The binder covered a mostly helical surface near the start of the target chain, where exposed hydrophobic side chains lie among glutamates and an aspartate. The target comes from a secreted bacterial protein with a murein hydrolase domain, and the binder was an 88-residue miniprotein. All structures here were models, and every effect on binding was predicted from the modelled interface rather than measured.

Target sequence: MQKEEKKIGAILEHYEEYPEELLDMLTRNMAMLDFVLDYPQKKGQVFADSIGEVTKGEVPLLLQWDERWGYGDYGTSSVAVSGCAPTALSMVIAGLTGENRVTPYTVAQYAQENGYYVPGVGTSWDLMEEGARQFGVEGTKMKLSEHEVMTMLQFGYPIICSMMPGDFTTSGHFIVLSALEDGKIRVKDPNSAERSEKLWDYETLESQIKGLWVFIESK

Starting binder: DIIEKLIKKLGNNSAGYYAEIFKRILEDGRGSNKRLLKILFKLFYFLFKYSSGFDLFLDLMFYVFDEFDDDDDDDFFFDFDFDFDFDF

Folding the sequences together gives this model.
Amino acid sequence: MQKEEKKIGAILEHYEEYPEELLDMLTRNMAMLDFVLDYPQKKGQVFADSIGEVTKGEVPLLLQWDERWGYGDYGTSSVAVSGCAPTALSMVIAGLTGENRVTPYTVAQYAQENGYYVPGVGTSWDLMEEGARQFGVEGTKMKLSEHEVMTMLQFGYPIICSMMPGDFTTSGHFIVLSALEDGKIRVKDPNSAERSEKLWDYETLESQIKGLWVFIESK
Amino acid sequence: DIIEKLIKKLGNNSAGYYAEIFKRILEDGRGSNKRLLKILFKLFYFLFKYSSGFDLFLDLMFYVFDEFDDDDDDDFFFDFDFDFDFDF
Repeated sequence: MQKEEKKIGAILEHYEEYPEELLDMLTRNMAMLDFVLDYPQKKGQVFADSIGEVTKGEVPLLLQWDERWGYGDYGTSSVAVSGCAPTALSMVIAGLTGENRVTPYTVAQYAQENGYYVPGVGTSWDLMEEGARQFGVEGTKMKLSEHEVMTMLQFGYPIICSMMPGDFTTSGHFIVLSALEDGKIRVKDPNSAERSEKLWDYETLESQIKGLWVFIESK
Repeated sequence: DIIEKLIKKLGNNSAGYYAEIFKRILEDGRGSNKRLLKILFKLFYFLFKYSSGFDLFLDLMFYVFDEFDDDDDDDFFFDFDFDFDFDF
């Protein structure tokens, strides 16, 4: 409690050194406190070229504000601020292929260099289909239906969803539907370990989904 | 000059250091950036909510934003109820 107050005070004392959007994210997620505190010293830097240990068949949770890649540049900002789609895709790649060297920063860099990032708008949906093939996976846009979603998850195929404002976002976001457990959906949210630790009803998610892609391993 | 008197009262409480940071932010040349000011005040909420100066901070915040709020985010204080975890 006192340690947290001192860190918030240090951020406020030097508020000019922090992007407005990063401070805004902190107001909604205090788990980011240490990440945000270190931003002036670490901005623009990447501290890992791997996501660590992965198990093929299991979609890992990756957070866009993980210090290993979150300070890295993406568009006019950082992976931590704008990198939810690259992070979601990185999770799916790891789970389907077992490859651990395609980090959120790796995907973000590829997306930016190949025209999948649109300044002021975000990550193009084309990344999920044609862009994803670069990394050994294939995304197919699917119909929003409980039967199709539950069937794909039951067969072990993860789904990336573009989300409207609601439980996951105030403006727009990408999440992964990673598994079906006890008739509910396991979500891997690039912005929240807390939301990723609970199971979600299909009905709750359906009302907030703007678009979705099911993924398979290519070749 | 009510704002300056409230800031001085806040500085005489256990939150005096943070009151000086708060004063500097209000006196900074960035007064036209209402979004940034709201973000910073949400972070100040964390600093003051367990201090003896909390009621003074709330009074100051209401006073500052009442002068700002003729045409937009009238729900600023409503956002506090959504944006902070109160299960301490």

Binder helix 3 laid L36, I39, L40, L43, F44, F46 and L47 across a patch formed by target I8, L12, Y15, L23 and L26, while its R35 faced the acidic E20, E21 and D24. Helix 2 ran alongside, over target G9, L12, E13 and Y15. Each design was made from the baseline, the best sequence up to that point, and compared with it.

## Design 1: I39Y and D83N

With I39Y and D83N, computed binding went down sharply. Binder I39, in helix 3, had rested against target E20, L23 and D24, whereas the loop residue D83 only grazed T27. The mutant could not be placed with confidence, so its contacts are unknown. A tyrosine ring may have been too large for the isoleucine's space, though the two mutations were not separated.

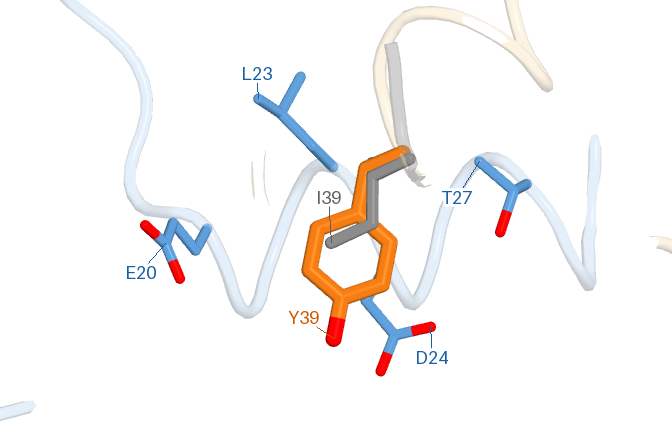
I39Y beside target E20, L23, D24 and T27, with the old side chain gray, the new one orange and target residues blue. Dashes in these pictures mark polar contacts in a single prediction; a bond that most other predictions lack is treated as absent in the text.

## Design 2: R35D and L40N

The helix 3 pair R35D and L40N was predicted to bind far more weakly. Binder R35 had formed salt bridges with target E20, E21 and D24, and the aspartate instead put a negative charge near E20. L40 had touched target L12 and Y15, but asparagine kept only L12, and the binder shifted. Both charge repulsion and a polar amide on a hydrophobic patch were plausible costs.

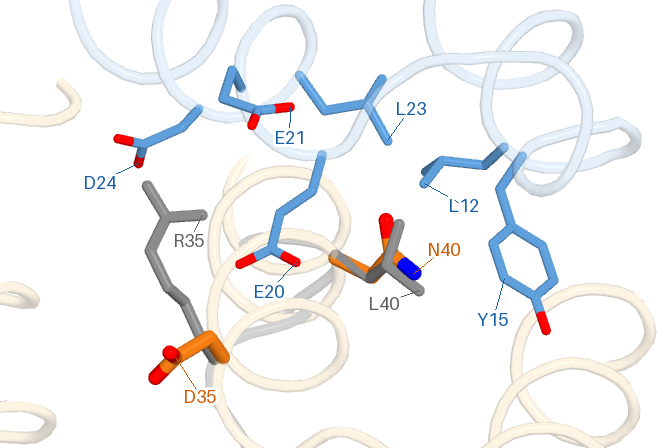
R35D and L40N with target L12, Y15, E20, E21, L23 and D24.

## Design 3: R24I and L43E

Combining R24I with L43E lowered computed binding greatly. In helix 2, binder R24 had made a salt bridge to target E16 and a hydrogen bond to the backbone of E13, neither of which an isoleucine side chain can make. In helix 3, L43 had sat against target L12, L26 and T27, where burying a carboxylate would probably be costly. No reliable placement emerged to test either explanation.

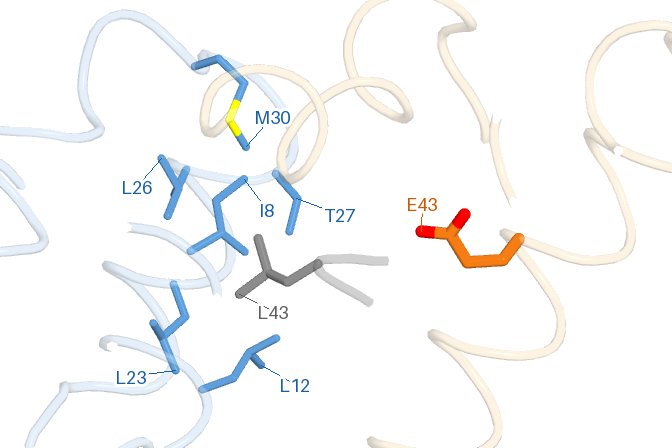
L43E, laid onto the earlier design's pose, with target I8, L12, L23, L26, T27 and M30.

## Design 4: Y17W and K42M

The design carrying Y17W and K42M was predicted to bind more weakly. Binder Y17, in helix 2, had hydrogen-bonded to target E13, and tryptophan lay against G9 and E13 without that bond. Methionine at 42, in helix 3, kept the lysine's contact with target T27. The lost hydrogen bond may have mattered, as may the removal of a positive charge near an acidic surface.

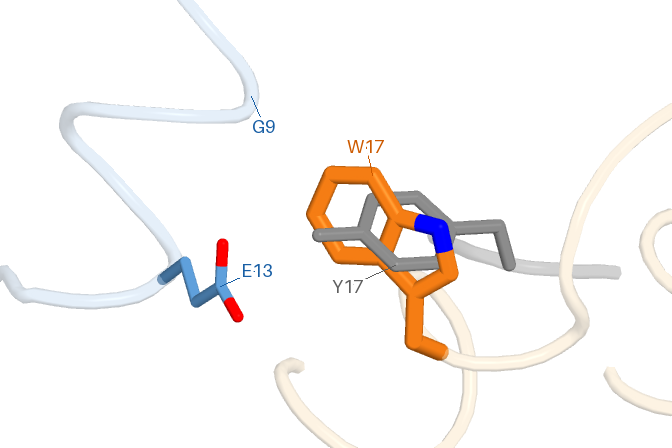
Y17W with target G9 and E13.

## Design 5: L40W and L43W

Computed binding fell steeply with L40W and L43W. Both binder leucines had touched target L12, with L40 also reaching Y15 and L43 reaching L26 and T27. The mutant's position on the target was too uncertain to assign contacts. Two indole rings one helical turn apart were probably too bulky, which suggested that hydrophobicity alone was not enough here.

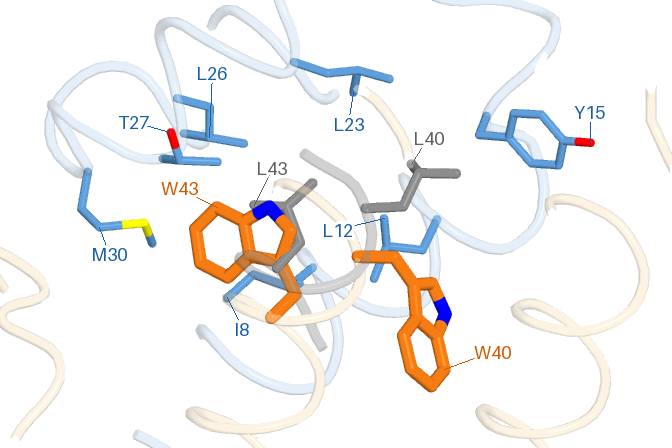
L40W and L43W with target I8, L12, Y15, L23, L26, T27 and M30.

## Design 6: Y18F and L47Y

Y18F together with L47Y brought computed binding down. Phenylalanine at binder position 18, in helix 2, kept the contact with target G9 and added L12. At 47, in helix 3, tyrosine still met target E5 and I8 but lost the leucine's contact with L12. The binder's N33 also lost its hydrogen bond to target E20. These mixed changes did not single out a cause.

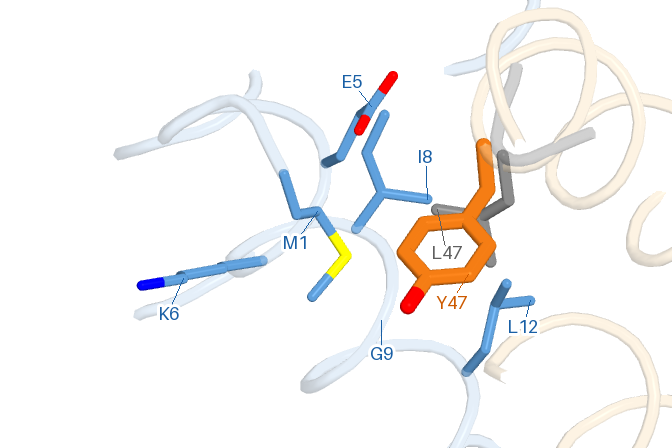
L47Y with target M1, E5, K6, I8, G9 and L12.

## Design 7: R30H and F46L

R30H and F46L left computed binding essentially unchanged. The binder's loop residue R30 had leaned on target Y15, while histidine found no lasting partner. In helix 3, the smaller side chain at 46 touched target T27 instead of I8, and elsewhere binder Y17 settled against E13. Either these positions were tolerant or gains offset losses. The starting sequence remained the baseline.

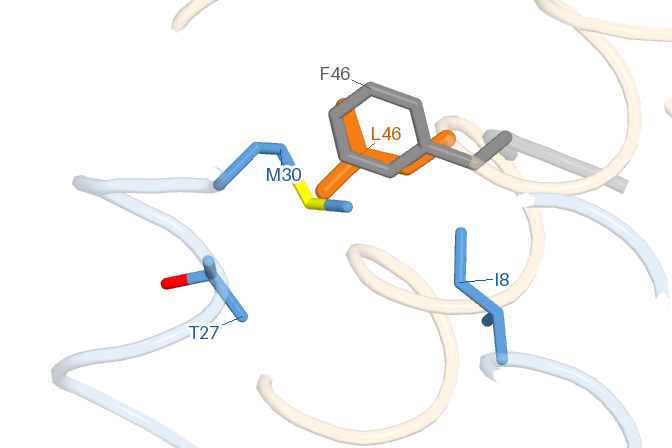
F46L with target I8, T27 and M30.

## Design 8: R24K and G29L

With R24K and G29L, both in helix 2, the binder was predicted to bind more tightly. Lysine gave up the arginine's salt bridge to target E16 and its hydrogen bond to the E13 backbone. Binder G29 had made no consistent contact, but leucine reached the ring of target Y15. The added hydrophobic contact was the likelier source of the gain, and leucine also suits a helix better than glycine, but neither mutation was tested alone. Both were carried into the new baseline.

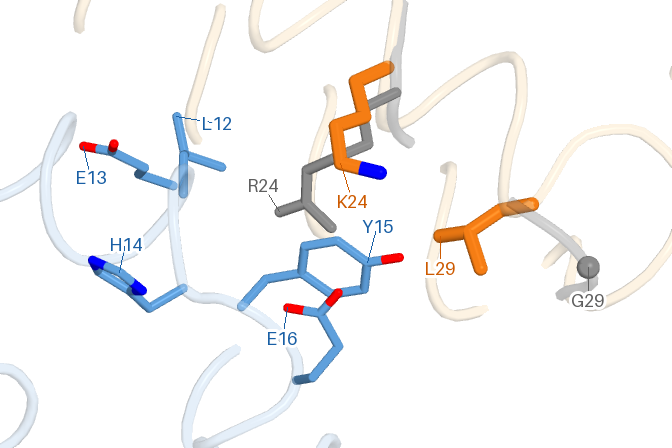
R24K and G29L with target L12, E13, H14, Y15 and E16.

## Design 9: S14P and L47I

Computed binding went up when S14P and L47I were added. Serine 14, in binder helix 2, had no stable partner, whereas proline lay against target M1. Isoleucine at 47 kept the leucine's contacts with target E5 and I8 and also reached M1.

The binder shifted, so that its Y17 rested on target E13 and its Y18 both touched M1 and hydrogen-bonded to E13. In exchange, binder I21 left target L12, and D28 lost both its hydrogen bond to Y15 and its unfavorable proximity to E16. Nonpolar packing around M1 and a better fit at E13 could each have helped. This design became the baseline.

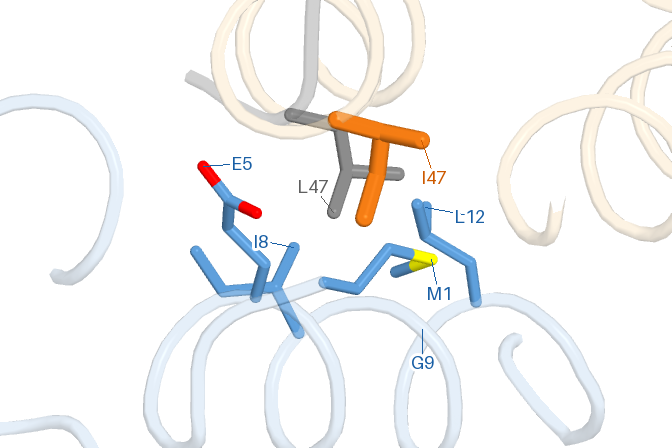
L47I with target M1, E5, I8, G9 and L12.

## Design 10: I21Q and F86S

I21Q paired with F86S was predicted to bind much more weakly. Binder I21, in helix 2, had lain against target E13, while glutamine touched L12 and hydrogen-bonded to the backbone of G9. The binder moved, taking its P14 and Y18 off target M1 and loosening Y17 against E13. The new hydrogen bond apparently did not repay those losses. Loop position 86 had no persistent target contact in either form, making I21Q the stronger suspect.

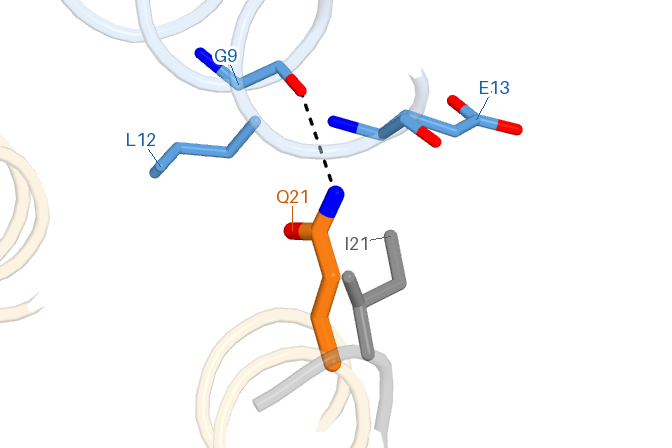
I21Q with target G9, L12 and E13.

## Design 11: L10F and Y50L

Introducing L10F and Y50L reduced computed binding. Binder position 10, in helix 1, stayed out of the interface. The loop residue Y50 had only brushed target E5, and leucine settled against E4. As the binder shifted, its Y18 gained a hydrogen bond to target E5 but left M1 and G9, and Y17 lost its packing against E13. The cost may therefore have come indirectly, through the seating of helix 2.

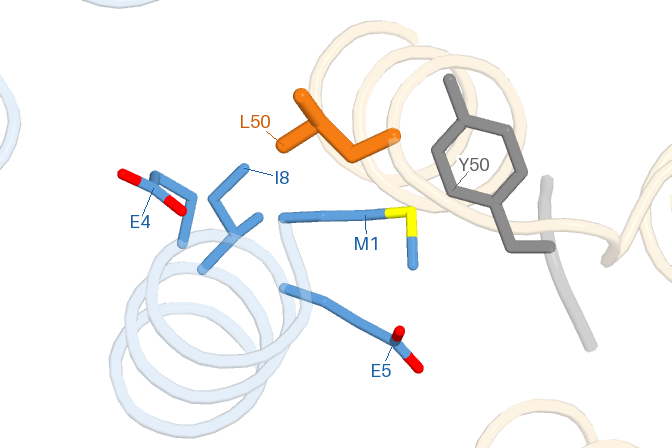
Y50L, with the old binder laid onto the new pose, beside target M1, E4, E5 and I8.

## Design 12: I21Q and Y50L

For I21Q with Y50L, the drop in computed binding was large. Glutamine at binder position 21 replaced the isoleucine's contact with target E13 by glancing touches on G9 and E13, and L50 only skimmed E4 and E5. The binder again moved, separating its P14 from target M1 and costing Y17 both its hydrogen bond and its packing with E13. The fall exceeded that of design 11, which also carried Y50L, again pointing toward I21Q.

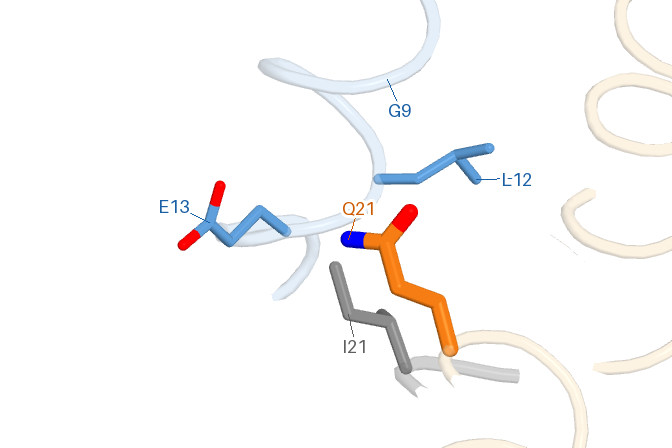
I21Q beside target G9, L12 and E13.

## Design 13: L40A and D66G

The L40A and D66G mutant was predicted to bind more weakly. Alanine hardly reached target L12 and lost the leucine's contact with Y15, while binder position 66, in helix 4, had no regular target contact before or after. In the shifted complex, binder I21 and I25 met L12 and K24 formed a salt bridge with E16, but P14 left M1 and Y18 lost its bond to E13. Position 40 had now been made polar, larger and smaller, always in designs that fared worse, suggesting that leucine fitted well.

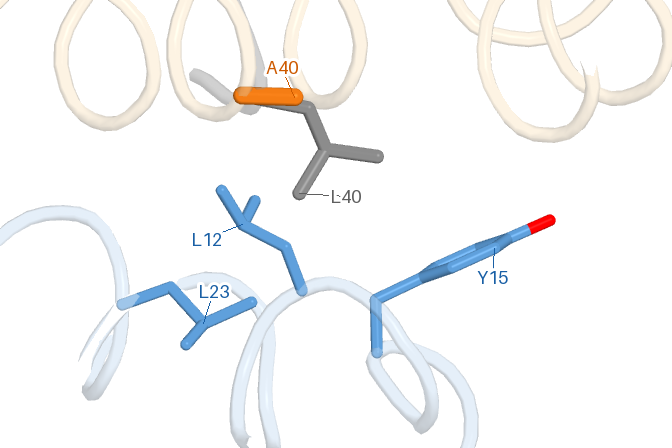
L40A with target L12, Y15 and L23.

## Design 14: Y18P and K42R

Y18P and K42R sent computed binding far down. Binder Y18 had spanned target M1, G9 and E13 and hydrogen-bonded to E13. Proline kept none of this and may also have distorted helix 2. Arginine at 42 retained target T27 and gained a salt bridge to D24, but came close to the like-charged R28. The binder shifted, with P14 leaving target M1 and I47 leaving E5. Losing the tyrosine seemed the larger cost.

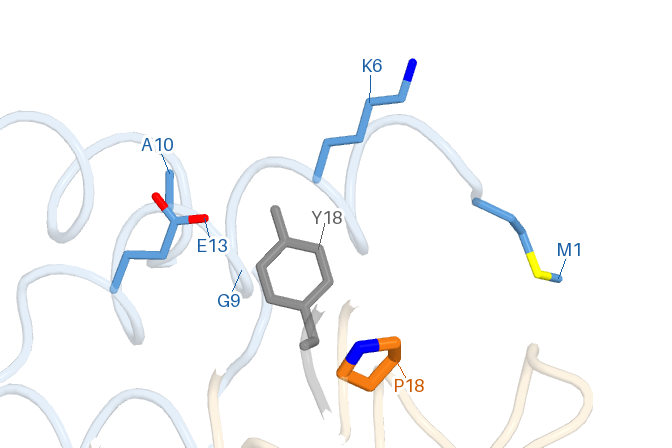
Y18P with target M1, K6, G9, A10 and E13.

## Design 15: I21Q and K42R

A much weaker interaction was predicted for I21Q with K42R. Binder Q21 traded the contact with target E13 for a hydrogen bond to the G9 backbone, and R42 simply touched T27, as lysine had. The binder shifted, P14 lost target M1, and Y17 lost its hold on E13. Similar losses had accompanied I21Q with every partner mutation, so isoleucine probably helped keep helix 2 seated.

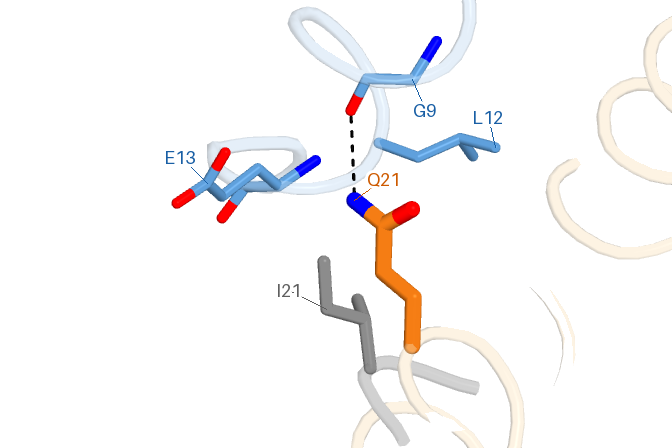
I21Q next to target G9, L12 and E13.

## The final binder and what the target wants

The best binder was design 9, carrying S14P, R24K, G29L and L47I. Its interface was modelled with confidence, and it was predicted to bind far more tightly than the starting sequence.

Final binder: DIIEKLIKKLGNNPAGYYAEIFKKILEDLRGSNKRLLKILFKLFYFIFKYSSGFDLFLDLMFYVFDEFDDDDDDDFFFDFDFDFDFDF

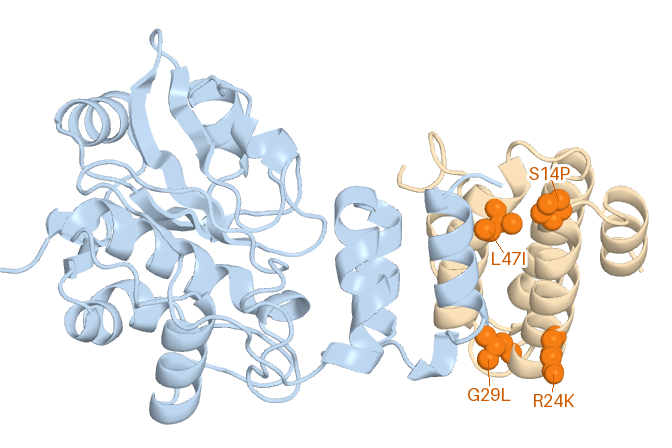
The final complex, with the target pale blue, the binder pale orange and side chains that differ from the start as orange spheres.

Because mutations came in pairs, the preferences at single positions remain inferences. The predictions favored medium-sized aliphatic side chains along binder helix 3: I39 against target L23, L40 against L12 and Y15, and L43 against L12, L26 and T27, flanked by L36, F44 and F46. They also favored nonpolar contacts at the ends of the patch, with L29 on target Y15 and with P14 and I47 on M1. On helix 2, the favored arrangement had Y17 and Y18 hydrogen-bonding to target E13, with I21 packed beside them, while on helix 3 a positive R35 faced target E20.

The predictions argued against large aromatics at binder positions 39, 40 and 43, polar or charged side chains at 21, 40 and 43, alanine at 40, proline at 18 and an acid at 35. They favored keeping both helices seated on this surface over gaining an isolated hydrogen bond or salt bridge.